The binder covered a patch of a lipocalin-like domain-containing protein from Bacteroidota, where strands, short helices and loops presented a mix of aromatic, aliphatic and polar side chains. The binder itself was a 64-residue minibinder with three helices. All structures and outcomes here were computed, and none was measured in a laboratory.

Target sequence: MLLLGLFCGCTHTETVVYTPPQNIETLIAGDSTKVWKLAKRFNGATRMNMEGCFMSYRQSFTRSKTVSDTNGLHKNCGESVVGQWEITADSIGHHYIKIKSDQYPSLLNQPQDFKLFKILYASQDSLQLSFVHNQFGTRRRITDLLVREDLVVEDRNFHH

Starting binder: QEYDFTDAELDAVVERLANSLFGVYSMSYLSPEDQKEYRKIYRKMKKEFRKLGSRYLFRLLFLN

The two are predicted to dock like this:
Amino acid sequence: MLLLGLFCGCTHTETVVYTPPQNIETLIAGDSTKVWKLAKRFNGATRMNMEGCFMSYRQSFTRSKTVSDTNGLHKNCGESVVGQWEITADSIGHHYIKIKSDQYPSLLNQPQDFKLFKILYASQDSLQLSFVHNQFGTRRRITDLLVREDLVVEDRNFHH
Amino acid sequence: QEYDFTDAELDAVVERLANSLFGVYSMSYLSPEDQKEYRKIYRKMKKEFRKLGSRYLFRLLFLN
């Protein structure tokens, strides 16, 4: 396994593979249902502001492989997504939460009914995911740092 | 619900989103080169909002 590239902003992060623990599904869904909230979001290396909908966003995973969020309960936050989740891996060994939803083609303007969220780190308290947004003519690598709902996060309402 | 933004509300929302994407309090904190890209993104956001309506704004930021 390659450890730290010596220097210098080199490409070592592109070869880093995180293997989740064997109990990954329990970490994500708990014993029956587990709720996650957004502690930080990054656009590339840039920490994004925690705007109202980001602050209210909650995502619930269940042992029965359902997933839902709370956006539709909040003004101007769009509709809630409901779907199914599973863990997948690619040939390189990266692991993903795959979320399948009949809403995705319309919501994301795409033919696929699923989206892959690469797992960068998972623990009892934290879930770090990475995925690509195609927004406003630009592909953006988004990194979400989620924490379990009941955790207190200092300076969560971050603004530059 | 409240899917109909006034022009002022649209500008305020787009400004907040652009500031968030570029990681700044306001555009004036960016270099001249980055201000050019900021203005380009700002214009694209407004165009998409007028086309798609405000009800899809946060969907594009959260899920896309």

At the start, the binder's first helix lay against target Met48, Asn49 and Glu51, its second against target Phe136, and its third against target Cys53, Phe54, Tyr57 and Leu107. Each round mutated the parent, meaning the best binder so far, and was compared with it.

Round 1, R55S/F62M, was computed to be favorable and became the parent. In the third helix, binder Phe62 had rested against target Cys53, Phe54 and Tyr57, whereas methionine kept only Tyr57 in this model. Binder position 55 grazed target Gly78 before and after. Flexible methionine may have fitted the aromatic surface more easily, but neither mutation was tested alone.

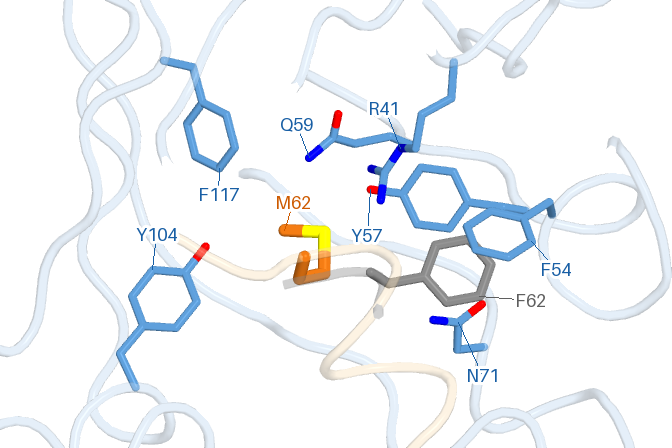
F62M is shown near target Phe54, Tyr57 and Asn71, with the old side chain gray, the new one orange and target residues blue. Each close-up shows one of several predicted models, with close polar atoms joined by dashes; the description keeps to bonds found in a majority of the models.

In round 2, L21M/L63Y was computed to be unfavorable. In the first helix, binder residue 21 traded target Met48 for Arg140. In the binder's tail, residue 63 left target Gln135 for Tyr57, Val81 and Leu107, and hydrogen-bonded to Asp69 and Asn71. The pose shifted, so these new contacts may have come at the expense of the overall fit.

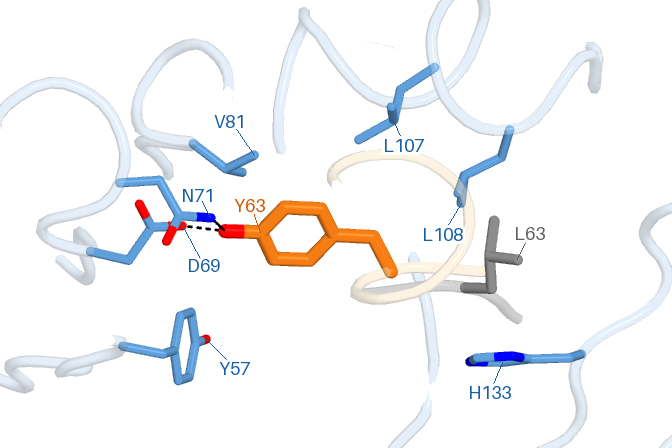
L63Y is shown with target Tyr57, Asp69, Asn71 and Val81.

F5Y/K44E, in round 3, was computed to be favorable and was carried forward. Near the binder's N-terminus, Tyr5 turned a simple contact with target Asn76 into a hydrogen bond, as its added hydroxyl allows. In the second helix, binder Glu44 stayed against target Phe136, while binder Lys40 took over the contact with target Gly137. Either mutation could have supplied the gain.

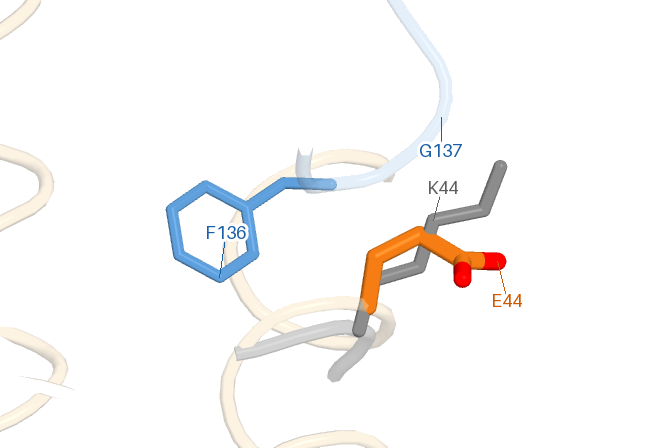
K44E is shown beside target Phe136 and Gly137.

Round 4 brought M45G/L60I/L61F, which was computed to be strongly unfavorable. Binder Gly45 lost most of methionine's contact with target Phe136. Binder Ile60 touched target Leu107 but gave up Leu108, Gln135, Phe136 and a backbone hydrogen bond to His133, while binder Phe61 met target Gln135 and Phe136. Lost packing and glycine's poor helix propensity were both plausible costs.

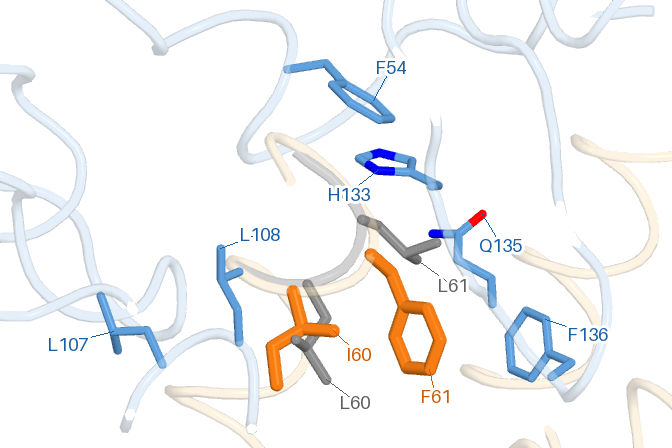
L60I/L61F is shown among target Leu107, His133, Gln135 and Phe136.

For round 5, S54I/Y56H/L61F, the computed effect was favorable, giving a new parent. Binder Phe61 lost leucine's backbone hydrogen bond to target Arg41 but reached beyond Phe136 to Met48 and Phe54, a nonpolar cluster suited to an aromatic ring. Binder Ile54 settled against target Asn76, and binder His56 let go of target Leu107. The credit could not be divided, but L61F now looked an unlikely sole cause of the previous loss.

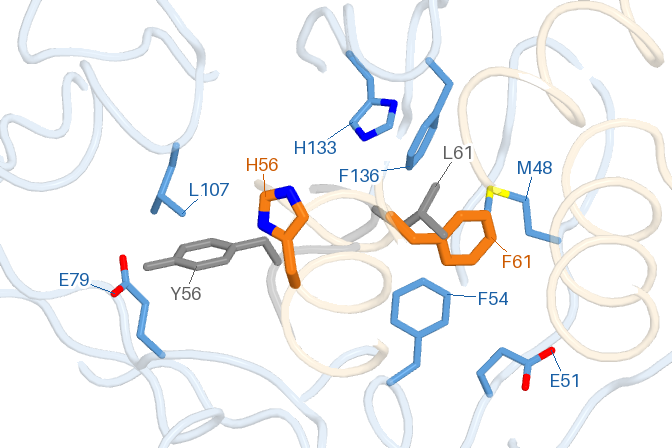
Y56H/L61F is shown with target Met48, Phe54, Leu107 and Phe136.

Round 6, K40H/L60Y, was computed to be very unfavorable. Binder Lys40 had lain along target Gly137 and Thr138, hydrogen-bonding to the Gly137 backbone, and the shorter histidine scarcely reached either. Binder Tyr60 touched target Leu108 and Gln135 but lost Phe136 and the backbone bond to His133. Both mutations apparently loosened the hold on the same target loop.

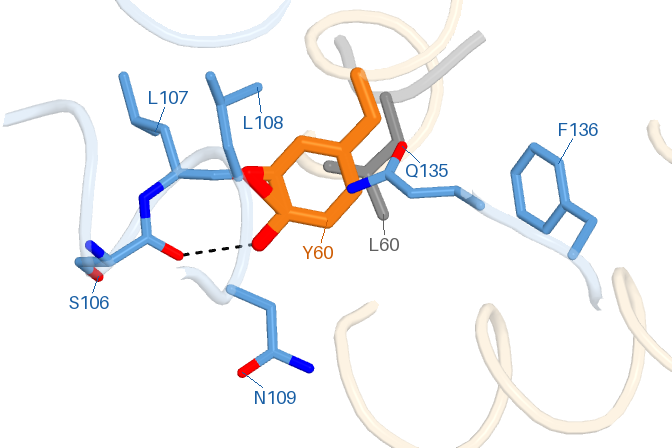
L60Y is shown near target Leu108, Gln135 and Phe136.

With Y25R/S55F, round 7 was computed to be unfavorable. In the loop after the binder's first helix, Arg25 made fuller contact with target His160. Binder Phe55 lay against target Asn76 as serine had, but neighboring binder Ile54 lost that contact, and binder Arg16 no longer nestled against target Glu51. The added bulk may have displaced useful packing.

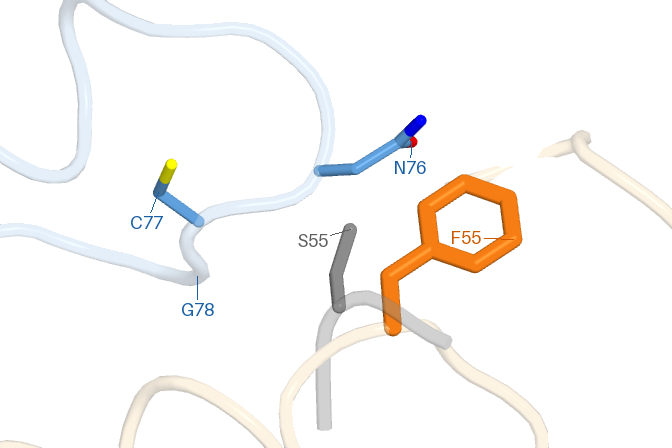
S55F is shown beside target Asn76, Cys77 and Gly78.

The mutations of round 8, L10I/F58Q, were computed to be favorable and were kept. Binder position 10 had no lasting target contact in either form. Binder Gln58 retained phenylalanine's contact with target Cys53 and added a hydrogen bond to the backbone of target Asn76. An amide satisfying an exposed backbone group was the likelier explanation, although Ile10 could have acted through the fold.

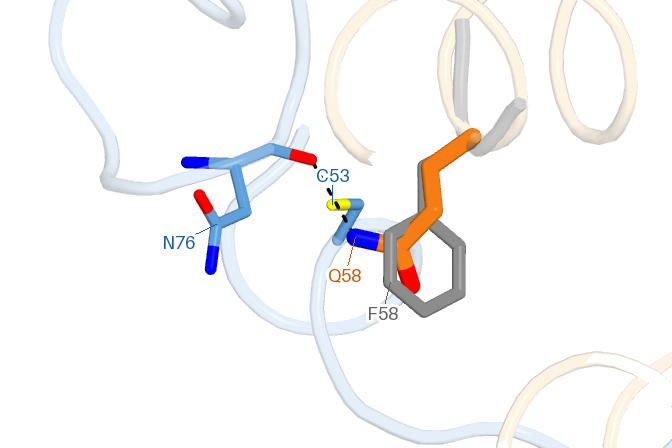
F58Q is shown with target Cys53 and Asn76.

Round 9 introduced V24R/R59D/L60V and was computed to be strongly unfavorable. Binder Arg59 had formed a salt bridge with target Asp69, bonded to the Glu79 backbone and touched Asn71, Gly78 and Leu107. Aspartate kept only Gly78, and its charge probably suited this acidic neighborhood poorly. Binder Val60 retained only target Gln135, while binder position 24 remained marginal to the interface.

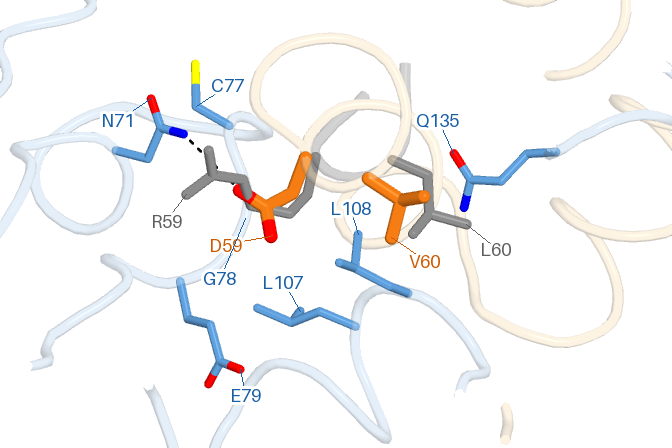
R59D/L60V is shown among target Gly78, Glu79, Leu107 and Gln135.

S20L/M62L followed in round 10 and was computed to be highly unfavorable. Binder Leu20 replaced serine's side-chain hydrogen bond to target Asn49 with one between backbones, and spread onto target Glu51 and Phe54. In this parent, binder Met62 touched target Cys53, Phe54 and Tyr57, and leucine lost Cys53. Binder Arg59 also lost target Gly78 and Glu79, suggesting a disturbance beyond the mutated sites.

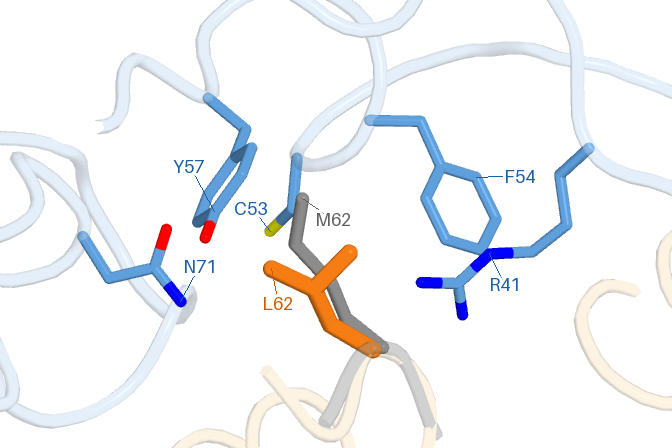
M62L is shown against target Cys53, Phe54 and Tyr57.

In round 11, M45I/E48M/M62E was computed to be unfavorable by a wide margin. Binder positions 45 and 48 both stayed against target Phe136. Binder Glu62 gained a hydrogen bond to target Asn71 but lost Cys53 and the backbone bond to Arg41. Burying a carboxylate against target Phe54 and Tyr57 may have cost more than the new bond returned.

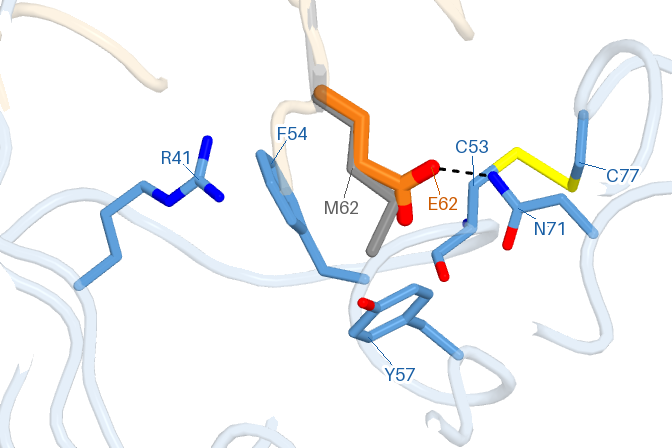
M62E is shown with target Arg41, Phe54, Tyr57 and Asn71.

Round 12 combined S55W/N64D, with an unfavorable computed result. Binder Trp55 extended from target Asn76 to Gly78 and Glu79. At the binder's C-terminus, Asp64 left target Phe117 and Phe131 for a salt bridge with Lys115 and hydrogen bonds to Asn134. These gains perhaps failed to offset losses nearby, including binder Gln58's bond to target Asn76 and binder Leu60's contact with target Phe136.

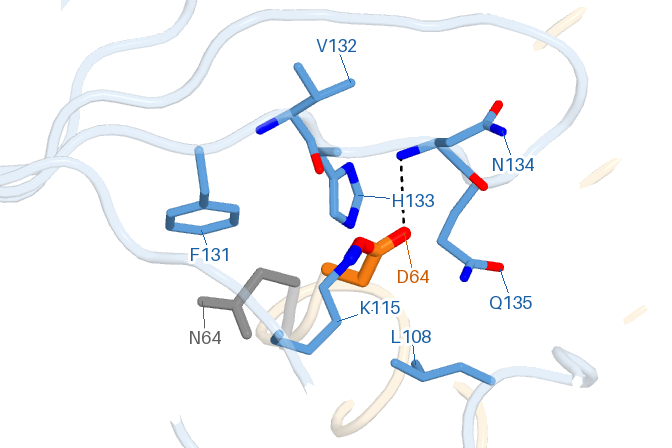
N64D is shown near target Lys115, Phe131 and Asn134.

Y5R/F61P, the pair in round 13, was computed to be severely unfavorable. The binder could no longer be placed reliably, so its new contacts were unknown. In the parent, Tyr5 only brushed target Asn76, whereas Phe61 engaged target Met48, Phe54 and Phe136. Proline, which removed that ring and tends to break helices, was the likelier cause.

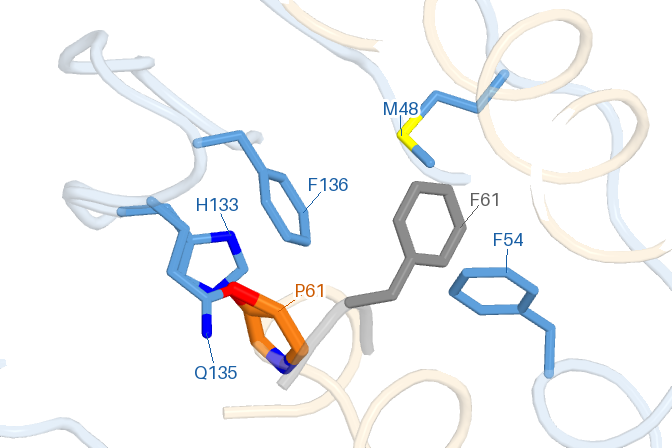
F61P is shown with target Met48, Phe54 and Phe136.

Round 14, I41W/S55D/F61S, was computed to be strongly unfavorable. No trustworthy arrangement of the complex emerged. Binder Ile41 had sat at the fringe of target Phe136, Thr138 and Arg140, and binder Ser55 against target Asn76. A small polar serine probably could not replace the binder's Phe61 ring, though the other mutations may have contributed.

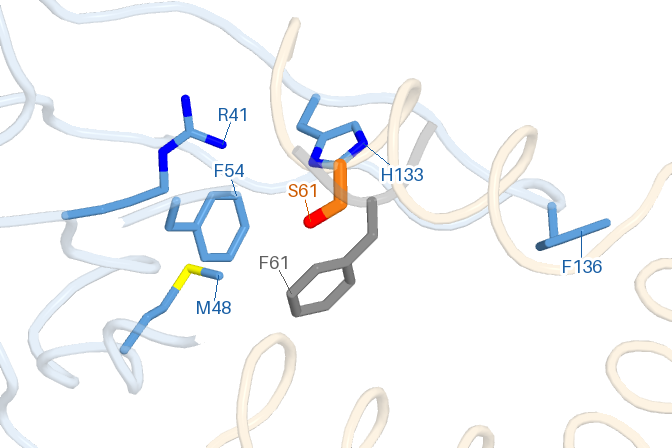
F61S is shown near target Met48, Phe54, His133 and Phe136.

In round 15, the computed effect of G23V/V24Y was unfavorable. Binder Gly23 had made a backbone hydrogen bond to target His160, which valine merely leaned against, and binder Tyr24 found no stable partner. This binder loop may have needed the backbone freedom of glycine.

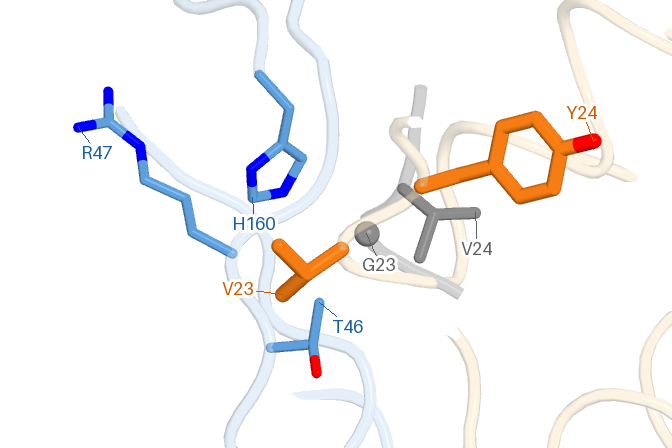
G23V/V24Y is shown beside target Thr46, Arg47 and His160.

L60V/N64I was computed to be roughly neutral in round 16, and the parent was retained. Binder Val60 preserved leucine's contacts with target Leu107, His133, Gln135 and Phe136. Binder residue 64 moved from target Phe117 and Phe131 to Arg41 and Tyr57. Valine's acceptability here pointed toward R59D as the main cost in round 9, without proving it.

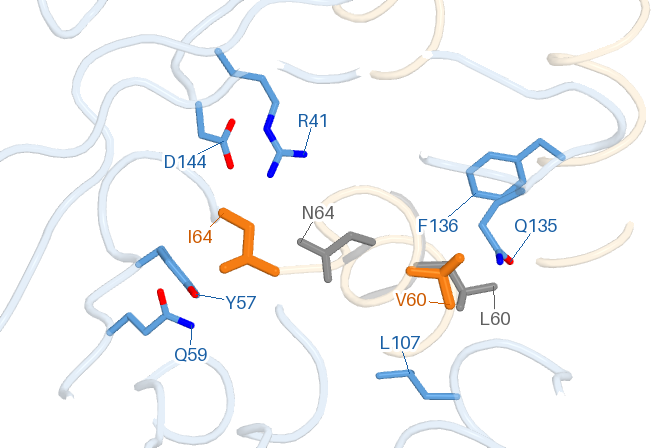
L60V/N64I is shown with target Arg41, Tyr57, Leu107 and Phe136, the old binder overlaid on the new pose.

Round 17 tested S55Q/M62V, computed to be unfavorable. Binder Gln55 still met target Asn76, and binder Val62 kept all of methionine's partners. Nearby, the backbone bond from binder Phe61 switched from target His133 to Arg41, and binder Leu63 lost target Leu107. The contacts at the mutated sites did not explain the result.

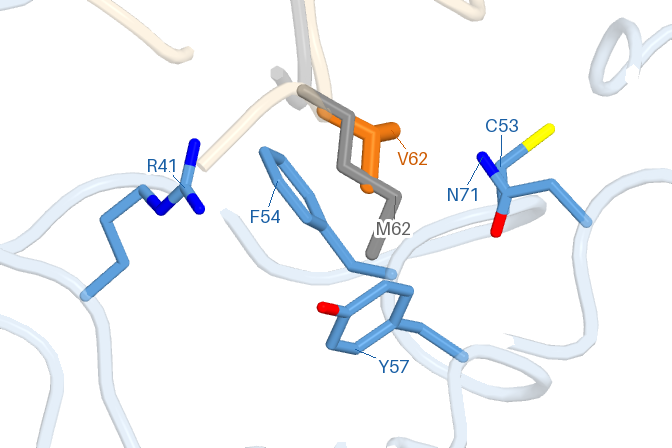
M62V is shown against target Arg41, Cys53, Phe54 and Tyr57.

For G23F/F61Y, in round 18, the computed outcome was very unfavorable. The binder's placement was too uncertain to read contacts from. Tyrosine may have pushed a hydroxyl into the nonpolar cluster of target Met48, Phe54 and Phe136. However, binder Gly23, previously bonded to target His160, was also replaced, so the hydroxyl could not be blamed alone.

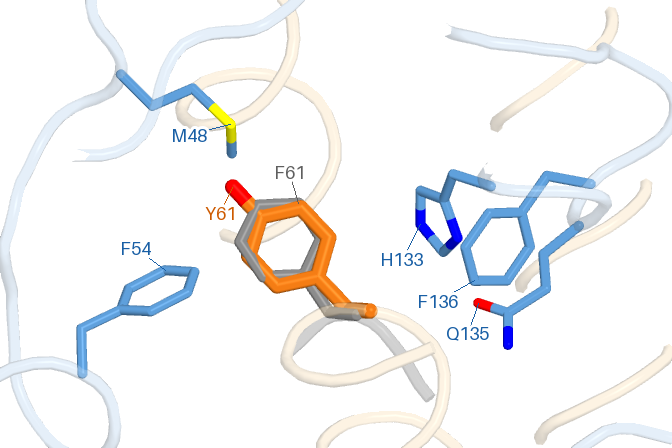
F61Y is shown among target Met48, Phe54 and Phe136.

Round 19, S20L/Q58D/N64I, was computed to be strongly unfavorable. Binder Leu20 again reached target Glu51 and Phe54, and binder Asp58 gave up target Cys53 and the Asn76 bond for Gly78. Binder Ile64 moved to target Arg41, Phe54 and Tyr57, and the pose shifted. Since N64I had been tolerated in round 16, the other two mutations were the more probable causes.

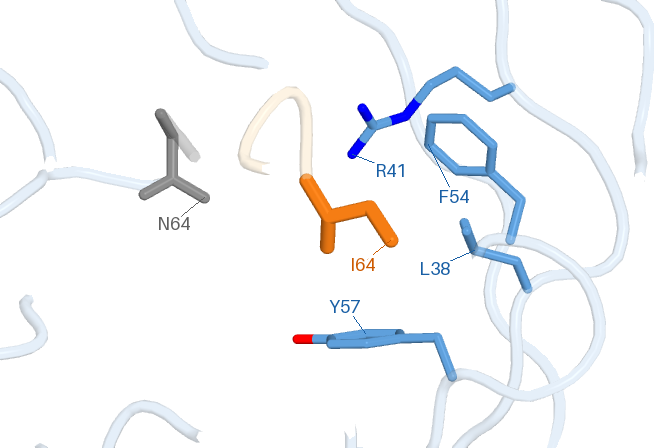
N64I is shown with target Arg41, Phe54 and Tyr57, the old binder overlaid on the new pose.

The best design overall came from round 8 and was computed to be far more favorable than the start. It carried F5Y/L10I/K44E/S54I/R55S/Y56H/F58Q/L61F/F62M, and its interface was predicted with confidence.

Final binder: QEYDYTDAEIDAVVERLANSLFGVYSMSYLSPEDQKEYRKIYREMKKEFRKLGISHLQRLFMLN

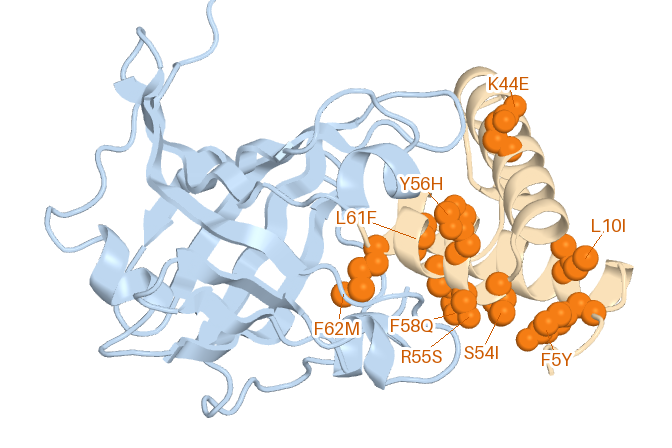
The whole final complex is shown with the target pale blue, the binder pale orange and side chains that differ from the start as orange spheres.

The predictions favored an interface centered on the binder's third helix, although mutations always came in groups and single-position preferences remained inferences. The nonpolar core was phenylalanine at binder position 61, against target Met48, Phe54 and Phe136, and methionine at 62, against target Cys53, Phe54 and Tyr57. Leucine at binder position 60, or valine in one setting, bridged target Leu107 and Phe136. The polar edge favored binder Gln58 for the target's Asn76 backbone and binder Arg59 for target Asp69. Small residues were preferred at binder Ser20, Gly23 and Ser55, while binder Lys40 and Met45 supported the target loop from Phe136 to Thr138.

The predictions disfavored binders with proline or a hydroxyl-bearing residue at 61, acids at 58, 59 or 62, branched side chains at 62, tyrosine or isoleucine at 60, or extra bulk at 20, 23 and 55. They generally favored keeping the third helix seated over adding contacts that shifted it.